# Antibody Fv variants against a putative pterin-4-alpha-carbinolamine dehydratase

The target is a putative bacterial pterin-4-alpha-carbinolamine dehydratase, or possibly one domain of it.

Target sequence: MEKLRKEEAQDLIKRLKNWKLQDEQISAQWQFTDFTEAMVFINKVAILAERHGHHPEIFNVYNRVRLTLTTHDAGGLTQKDFDLAMAIDELLS

The site centers on a strand carrying Gln29, Trp30 and Gln31 and the loop that follows it. Acidic Asp34 and Glu37 and basic Lys20, Arg64 and Arg66 lie nearby.

Starting Fv: VH: QITLKESGPTLVKPTQTLTLTCTVSGFSLTKYHVNWIRQPPGKALEWLGVIGYKGKKRYNAAFMSRLTITKDNSKNQVVLTMNNMDPVDTATYYCARTGSIVSASDSEYWGQGTLVTVSS VL: DIQMTQSPSSLSASVGDRVTITCKASQDIGDFLAWYQQKPGKAPKLLIYDADQLQTGVPDRFSGSGYGTDFTFTISSLQPEDIATYFCQQSDGFIWTFGQGTKLEIK

Predicted complex (target, then binder):
């Protein structure tokens, strides 16, 4: 999977609802009402990640979840990062 | 346009119950949390509590015994009730939205605030 | 209960100066720290969230750093419109705690 050009990544980020592009990665954060809701979301993300064959960095404390996507093998962002981010956005729409 | 607006009495006597209404526009209360915060004149902000998008509530322990937050999703209203008001409760009261499904950078909006004076 | 200690309580600086404000948490809050600007008679405005993330529409002369208990807010080149009171706020666990504020004045 080839690393995206800066302009390509900037165009793709515009199609996402909740994600920021910075430093060769995209990230998003959610705050749920409690830990149980956060864990349900994380498990739904895990199912998507396995289906896509691509996995985010997952950070969770109590009701807060932060996801970060990048493609280490490419040294930056690839289409896989944006495809998974879009699927994750649809989980809560 | 997303807005929150606090309304209610501006003068309350000691021991009376304060009821403030936060009327929201441009978003659904079923998708966002709403916080209540106050600021005594010249002092720091004090968080009072929050009502979550599914109705779960958390209160500041210092106010828990006399504070109730409720909402009516169909009327776009969040209501703060605070019993047994005292002159130290004189403050500007704000409601503020935070999100659970929108990026953190675009999730927070504050009302303009309403000053409530508690005096004999 | 998490306490936020902010310093200094007031600060006077000239246009163009670098301004630094610090906030210390009584326990480890990770990066769940925000910085707000409040002008007289107005509601607080969020500038920085998650310790170092710039809110949309906020000028890049504002920045934040820190993790755990020690946090720093910086204005790289002070502008006249930056006269305000600045607050830190932790948001760990669906609960908010505010610092006492720093009043910033222009010489």
């Amino acid at each position: 999977m080839e690393k995206l050009r800066k302009e390509e990544a900037q165009d793709l980020i515009k199609r996402l609802k909740n994600w920021k592009l910075q430093d060769e990665q995209i990230s998003a954060q959610w705050q749920f009402t409690d830990f149980t809701e956060a864990m349900v979301f994380i498990n739904k993300v895990a199912i998507l990640a396995e289906r896509h064959g691509h996995h985010p960095e997952i950070f969770n404390v109590y009701n807060r979840v932060r996801l970060t996507l990048t493609t280490h093998d490419a040294g930056g962002l690839t289409q896989k990062d944006f495809d998974l981010a879009m699927a994750i956005d649809e989980l809560l729409s | 346009q997303i807005t929150l607006k606090e309304s209610g009495p501006t003068l309350v006597k000691p021991t009376q119950t304060l009821t403030l209404t936060c009327t929201v526009s441009g978003f659904s209360l079923t998708k966002y949390h709403v916080n209540w915060i106050r600021q005594p004149p010249g002092k720091a902000l004090e968080w009072l509590g929050v009502i979550g998008y599914k109705g779960k509530k958390r209160y500041n322990a210092a106010f828990m015994s006399r504070l109730t937050i409720t909402k009516d999703n169909s009327k776009n209203q969040v209501v703060l009730t605070m019993n047994n008001m005292d002159p130290v409760d004189t403050a500007t009261y704000y409601c503020a939205r935070t999100g659970s499904i929108v990026s953190a950078s675009d999730s927070e909006y504050w009302g303009q605030g309403t000053l409530v004076t508690v005096s004999s | 209960d998490i306490q936020m200690t902010q310093s200094p309580s007031s600060l006077s600086a000239s246009v163009g100066d670098r301004v630094t404000i610090t906030c210390k948490a009584s326990q480890d809050i990770g990066d769940f720290l925000a910085w707000y600007q409040q002008k007289p008679g107005k509601a607080p405005k969020l500038l920085i969230y998650d310790a170092d993330q710039l809110q949309t529409g906020v000028p890049d002369r504002f920045s934040g750093s820190g993790y755990g208990t020690d946090f720093t807010f910086t204005i790289s080149s002070l502008q006249p419109e930056d006269i305000a009171t600045y607050f830190c706020q932790q948001s760990d666990g669906f609960i908010w705690t505010f610092g006492q504020g720093t009043k910033l004045e222009i010489k």

Binder residues are marked HC (heavy chain) or LC (light chain) and numbered sequentially along each chain. All structures are computed, and their binding effects are predicted rather than measured.

## HC Ser100 to Ile

Predicted binding after HC Ser100 to Ile improves. In CDR-H3, serine only grazes target Trp30 and Gln31. Isoleucine packs against target Trp30 and Phe32 and forms a backbone hydrogen bond with Gln31, while HC Val102 gains one with target Gln29. Nonpolar packing probably settles the loop along the target strand. This candidate becomes the parent sequence.

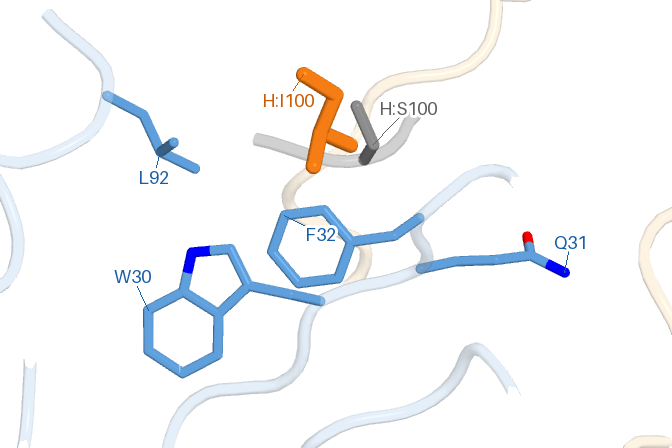
HC Ser100 (gray) to Ile (orange), with target Trp30, Gln31, Phe32 and Leu92 in blue. Each close-up shows one of several predicted models, with close polar atoms joined by dashes; the discussion ignores those that don't recur across predictions.

## HC Ile100 to Leu

The modelled complex bearing HC Ile100 to Leu is likely about as tight as the parent's. Leucine keeps the backbone bond to target Gln31 and the contact with Phe32, but trades Trp30 for Leu92. This patch appears to accept either aliphatic shape. The parent sequence keeps isoleucine.

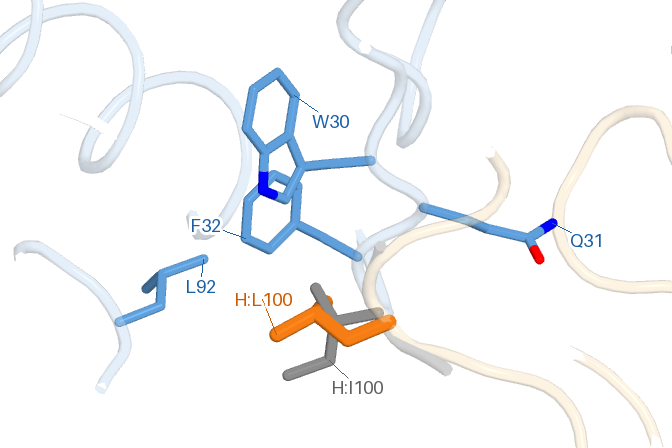
HC Ile100 to Leu, beside target Trp30, Gln31, Phe32 and Leu92.

## HC Lys56 to Arg

The predicted effect of HC Lys56 to Arg on binding is unfavorable. The CDR-H2 lysine lies against target Thr33 and forms a salt bridge with Asp34. Arginine preserves the charge, but the candidate cannot be placed reliably, so contacts do not explain the loss. Lysine stays.

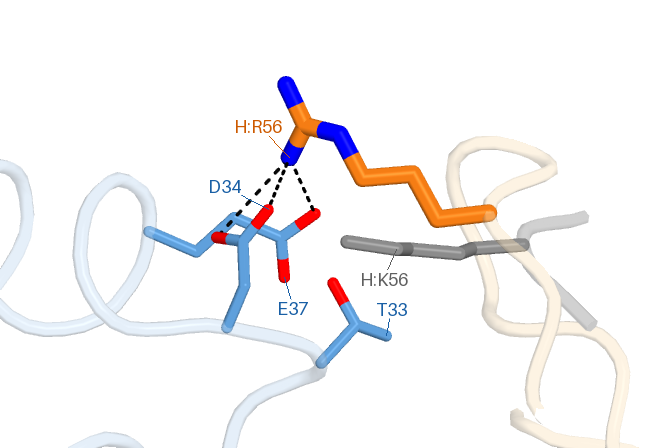
HC Lys56 to Arg, near target Thr33, Asp34 and Glu37.

## HC Ile100 to Tyr and LC Phe32 to Glu

Following HC Ile100 to Tyr and LC Phe32 to Glu, the Fv is predicted to bind far more weakly. In the parent, the isoleucine meets target Trp30 and Phe32, and the CDR-L1 phenylalanine rests on target Arg64. Glutamate could in principle pair with that arginine, but no dependable structure emerges. Neither change can be blamed alone, and both are dropped.

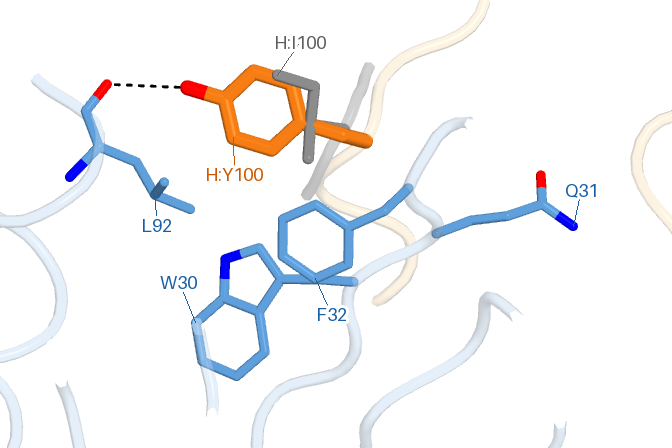
HC Ile100 to Tyr, with target Trp30, Gln31, Phe32 and Leu92.

## HC Ile100 to Tyr and LC Phe32 to Asn

Computed binding after HC Ile100 to Tyr and LC Phe32 to Asn deteriorates sharply. The geometry is again uncertain, and a neutral amide in place of glutamate brings no rescue. Tyrosine may crowd the target's aromatic patch, the ring against target Arg64 may be missed, or both. The parent sequence stands.

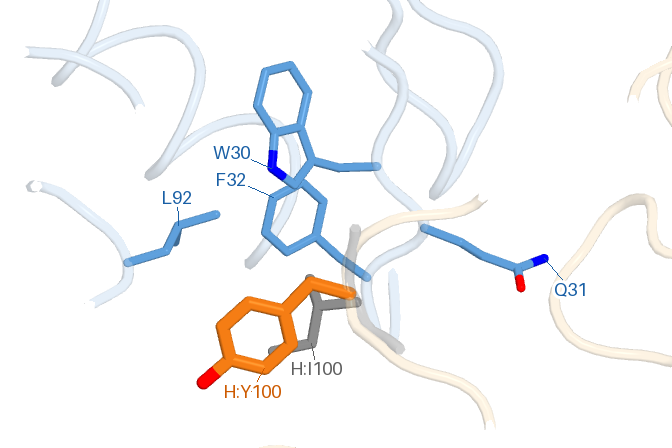
HC Ile100 to Tyr, alongside target Trp30, Gln31, Phe32 and Leu92.

## HC Val102 to Ala

The modelled complex bearing HC Val102 to Ala is likely looser than the parent's. This CDR-H3 valine pairs its backbone with target Gln29 and packs against Gln29 and Gln31. Alanine's contacts cannot be assigned with confidence. Beta-branched residues favor extended backbones, so losing the branch may undermine the pairing. The change is not kept.

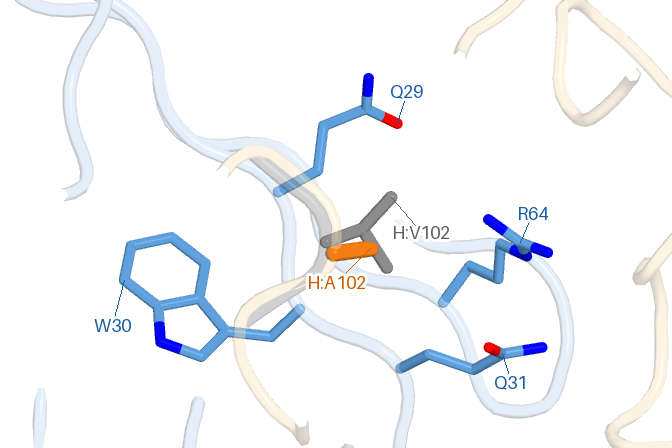
HC Val102 to Ala, near target Gln29, Trp30, Gln31 and Arg64.

## HC Ile101 to Ala and LC Phe94 to Leu

The predicted effect of HC Ile101 to Ala with LC Phe94 to Leu is strongly favorable. In CDR-H3, alanine retains isoleucine's contacts with target Asn18 and Trp30, suggesting that the extra bulk is unnecessary. In CDR-L3, phenylalanine touches target Thr33, whereas leucine packs against target Gln31 and Phe32 and hydrogen-bonds to Gln31 through its backbone.

Elsewhere, HC Lys31, Tyr53 and Lys56 gain packing with target Ser93, Phe32 and Glu37, respectively. Smaller side chains may let the Fv sit closer, although their separate contributions are unknown. Both changes enter the parent sequence.

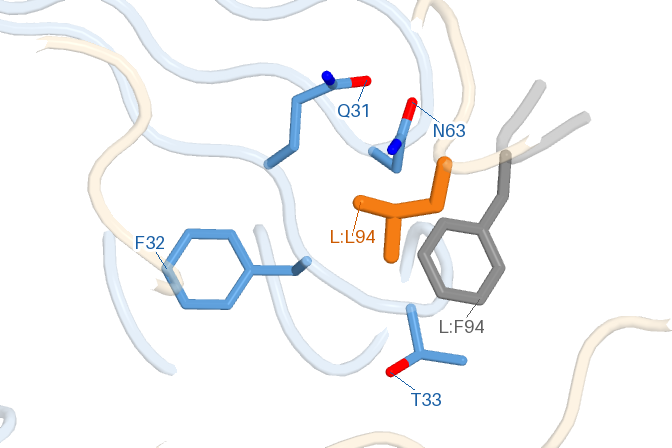
LC Phe94 to Leu, with target Gln31, Phe32, Thr33 and Asn63.

## LC Asp31 to Trp

Following LC Asp31 to Trp, the Fv is expected to bind more weakly. The CDR-L1 aspartate only brushes target Gln29, while tryptophan lies against Gln29, Phe59 and Arg66. The added contact may not repay the loss of a negative charge beside the target's basic residues. Aspartate is retained.

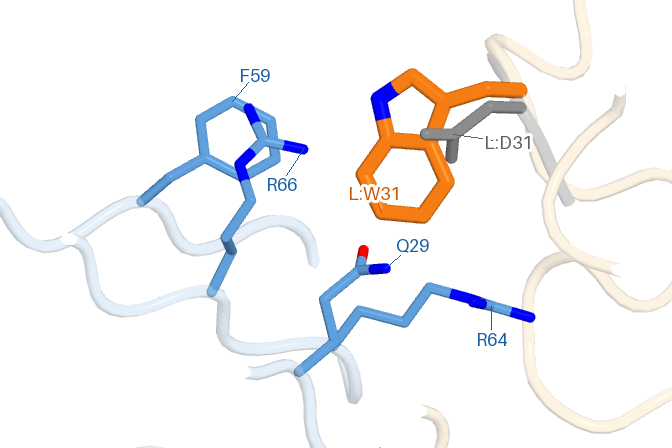
LC Asp31 to Trp, with the old binder laid onto the new pose near target Gln29, Phe59, Arg64 and Arg66.

## HC His33 to Leu

Predicted binding after HC His33 to Leu deteriorates greatly. The CDR-H1 histidine hydrogen-bonds to the backbone of target Gln31. Leucine's side chain cannot do so and scarcely reaches target Thr33. Surrounding contacts also rearrange, with HC Lys31 leaving target Ser93 and HC Tyr53 leaving target Phe32, so the histidine probably helps position the heavy chain. It stays.

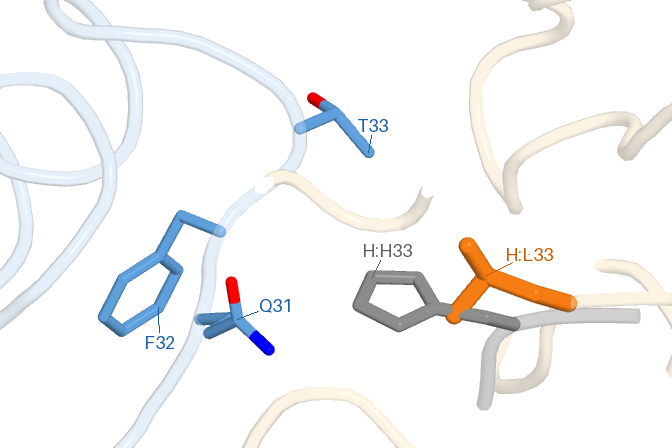
HC His33 to Leu, beside target Gln31, Phe32 and Thr33.

## HC Ile100 to Ser

The modelled complex bearing HC Ile100 to Ser is likely much looser than the parent's. Isoleucine here contacts target Trp30, Phe32 and Leu92, and reverting it leaves no trustworthy placement. The other accepted changes apparently cannot replace this hydrophobic anchor, which is kept.

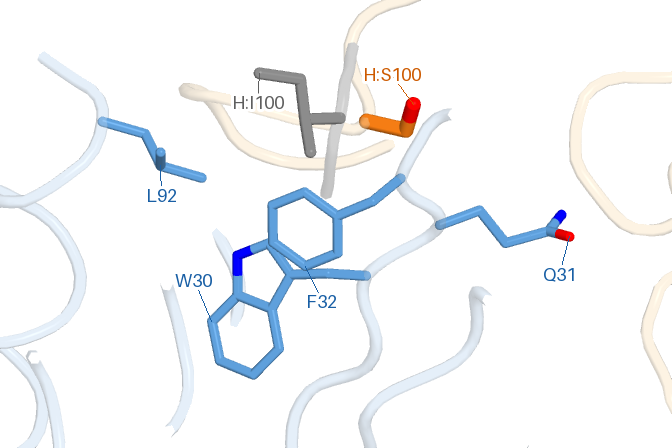
HC Ile100 to Ser, with the variant laid onto the earlier design's pose near target Trp30, Gln31, Phe32 and Leu92.

## HC Arg58 to Asp and LC Phe32 to Arg

The computed effect of HC Arg58 to Asp with LC Phe32 to Arg is unfavorable. The CDR-H2 arginine touches target Thr33, whereas aspartate finds no lasting partner. LC Phe32 packs against target Gln31 and Arg64; its replacement still meets Arg64 but brings two positive charges together. HC Lys56 also loses its salt bridge to target Asp34. Repulsion and lost contacts may both contribute, and neither change is adopted.

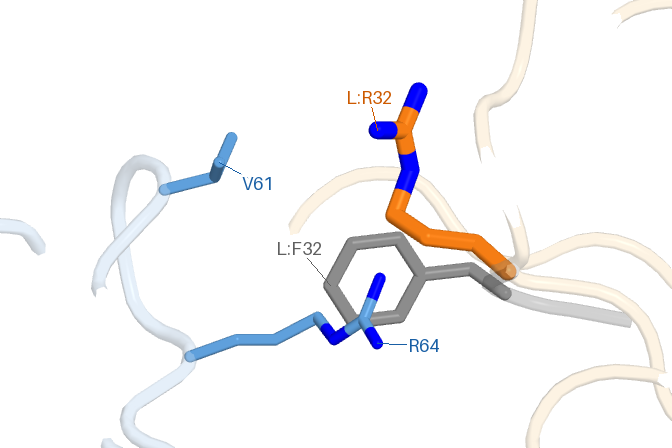
LC Phe32 to Arg, with the old binder laid onto the new pose near target Val61 and Arg64.

## HC Lys56 to Arg in the current parent

Following HC Lys56 to Arg, this Fv is predicted to bind more weakly. Arginine keeps the salt bridge to target Asp34 and the packing with Asp34 and Glu37, but loses lysine's contact with Thr33. Its broad guanidinium group may fit this loop less well. Lysine again stays.

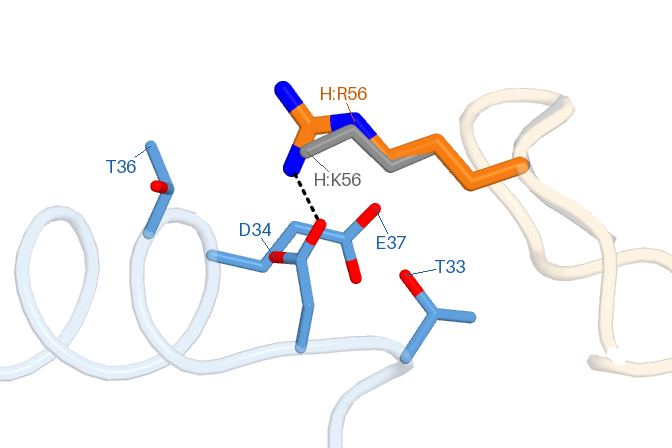
HC Lys56 to Arg, with target Thr33, Asp34, Thr36 and Glu37.

## HC Val102 to Thr

Predicted binding after HC Val102 to Thr improves. The backbone bond to target Gln29 persists, packing shifts from Gln29 to Gln31, and HC Ser103 regains a hydrogen bond to the backbone of target Asn18. Threonine keeps the beta branch that alanine lacks, and its hydroxyl may better suit the polar glutamines. This candidate becomes the parent sequence.

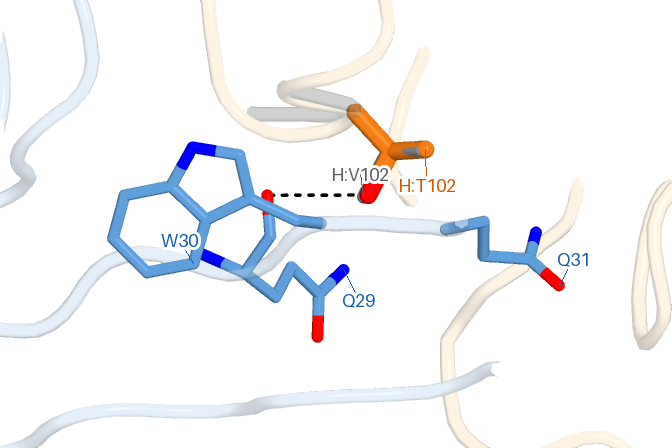
HC Val102 to Thr, along target Gln29, Trp30 and Gln31.

## HC Tyr53 to Leu and HC Ala101 to Ser

The modelled complex bearing HC Tyr53 to Leu and HC Ala101 to Ser is likely far looser than the parent's. The CDR-H2 tyrosine rests on target Phe32 and Glu37, while leucine makes no consistent contact. Serine keeps alanine's packing and adds hydrogen bonds to target Asn18 and the Gln29 backbone, but HC His33 and Ser103 lose theirs to target Gln31 and Asn18. Losing the ring may matter, though the changes are not tested separately. Both are dropped.

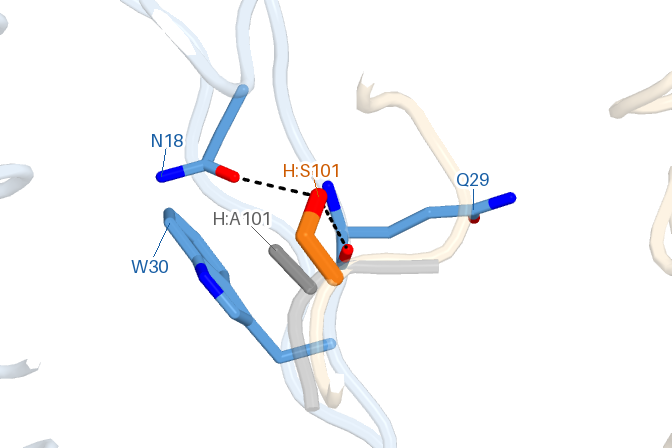
HC Ala101 to Ser, near target Asn18, Gln29 and Trp30.

## HC Lys56 to Asn

The predicted effect of HC Lys56 to Asn is strongly unfavorable. Asparagine still touches target Thr33, but replaces the Asp34 salt bridge with a hydrogen bond and no longer reaches Glu37. Both charge and length seem to matter at this acidic patch. The parent sequence is unchanged.

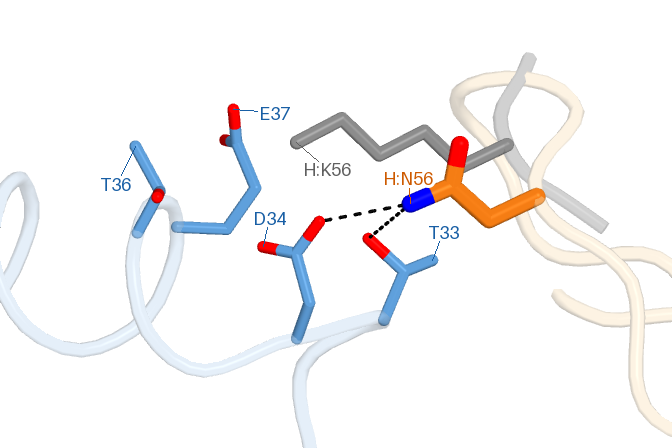
HC Lys56 to Asn, with target Thr33, Asp34, Thr36 and Glu37.

## Final design and target preferences

The best design carries HC Ser100 to Ile, HC Ile101 to Ala, HC Val102 to Thr and LC Phe94 to Leu. Its interface is modelled with confidence, and its predicted binding is far better than that of the starting Fv.

Final Fv: VH: QITLKESGPTLVKPTQTLTLTCTVSGFSLTKYHVNWIRQPPGKALEWLGVIGYKGKKRYNAAFMSRLTITKDNSKNQVVLTMNNMDPVDTATYYCARTGIATSASDSEYWGQGTLVTVSS VL: DIQMTQSPSSLSASVGDRVTITCKASQDIGDFLAWYQQKPGKAPKLLIYDADQLQTGVPDRFSGSGYGTDFTFTISSLQPEDIATYFCQQSDGLIWTFGQGTKLEIK

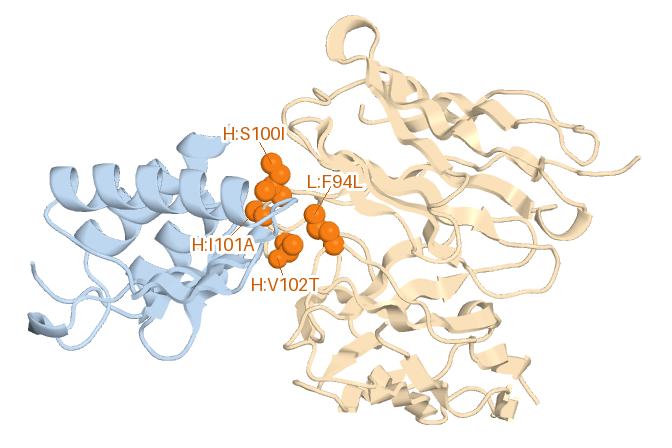
The final complex, with the target pale blue, the binder pale orange and side chains that differ from the start as orange spheres.

The predictions favor a CDR-H3 that pairs its backbone with target Gln29 and Gln31. It is best served by isoleucine or leucine at HC 100, against the patch formed by target Trp30, Phe32 and Leu92, and by a beta-branched residue, preferably threonine, at HC 102. HC Ala101 and LC Leu94 are favored as a pair.

Around this core, the models prefer HC His33 for bonding to the target backbone, HC Lys56 facing target Asp34 and Glu37, and LC Asp31 near target Arg66. Support for the rings of HC Tyr53 and LC Phe32, and for HC Arg58, comes only from paired changes.

The predictions argue against serine at HC 100, alanine at HC 102, leucine at HC 33, tryptophan at LC 31, arginine or asparagine at HC 56 and, less certainly, a positive charge beside target Arg64. Neither added contact nor conserved charge is enough by itself to preserve predicted binding.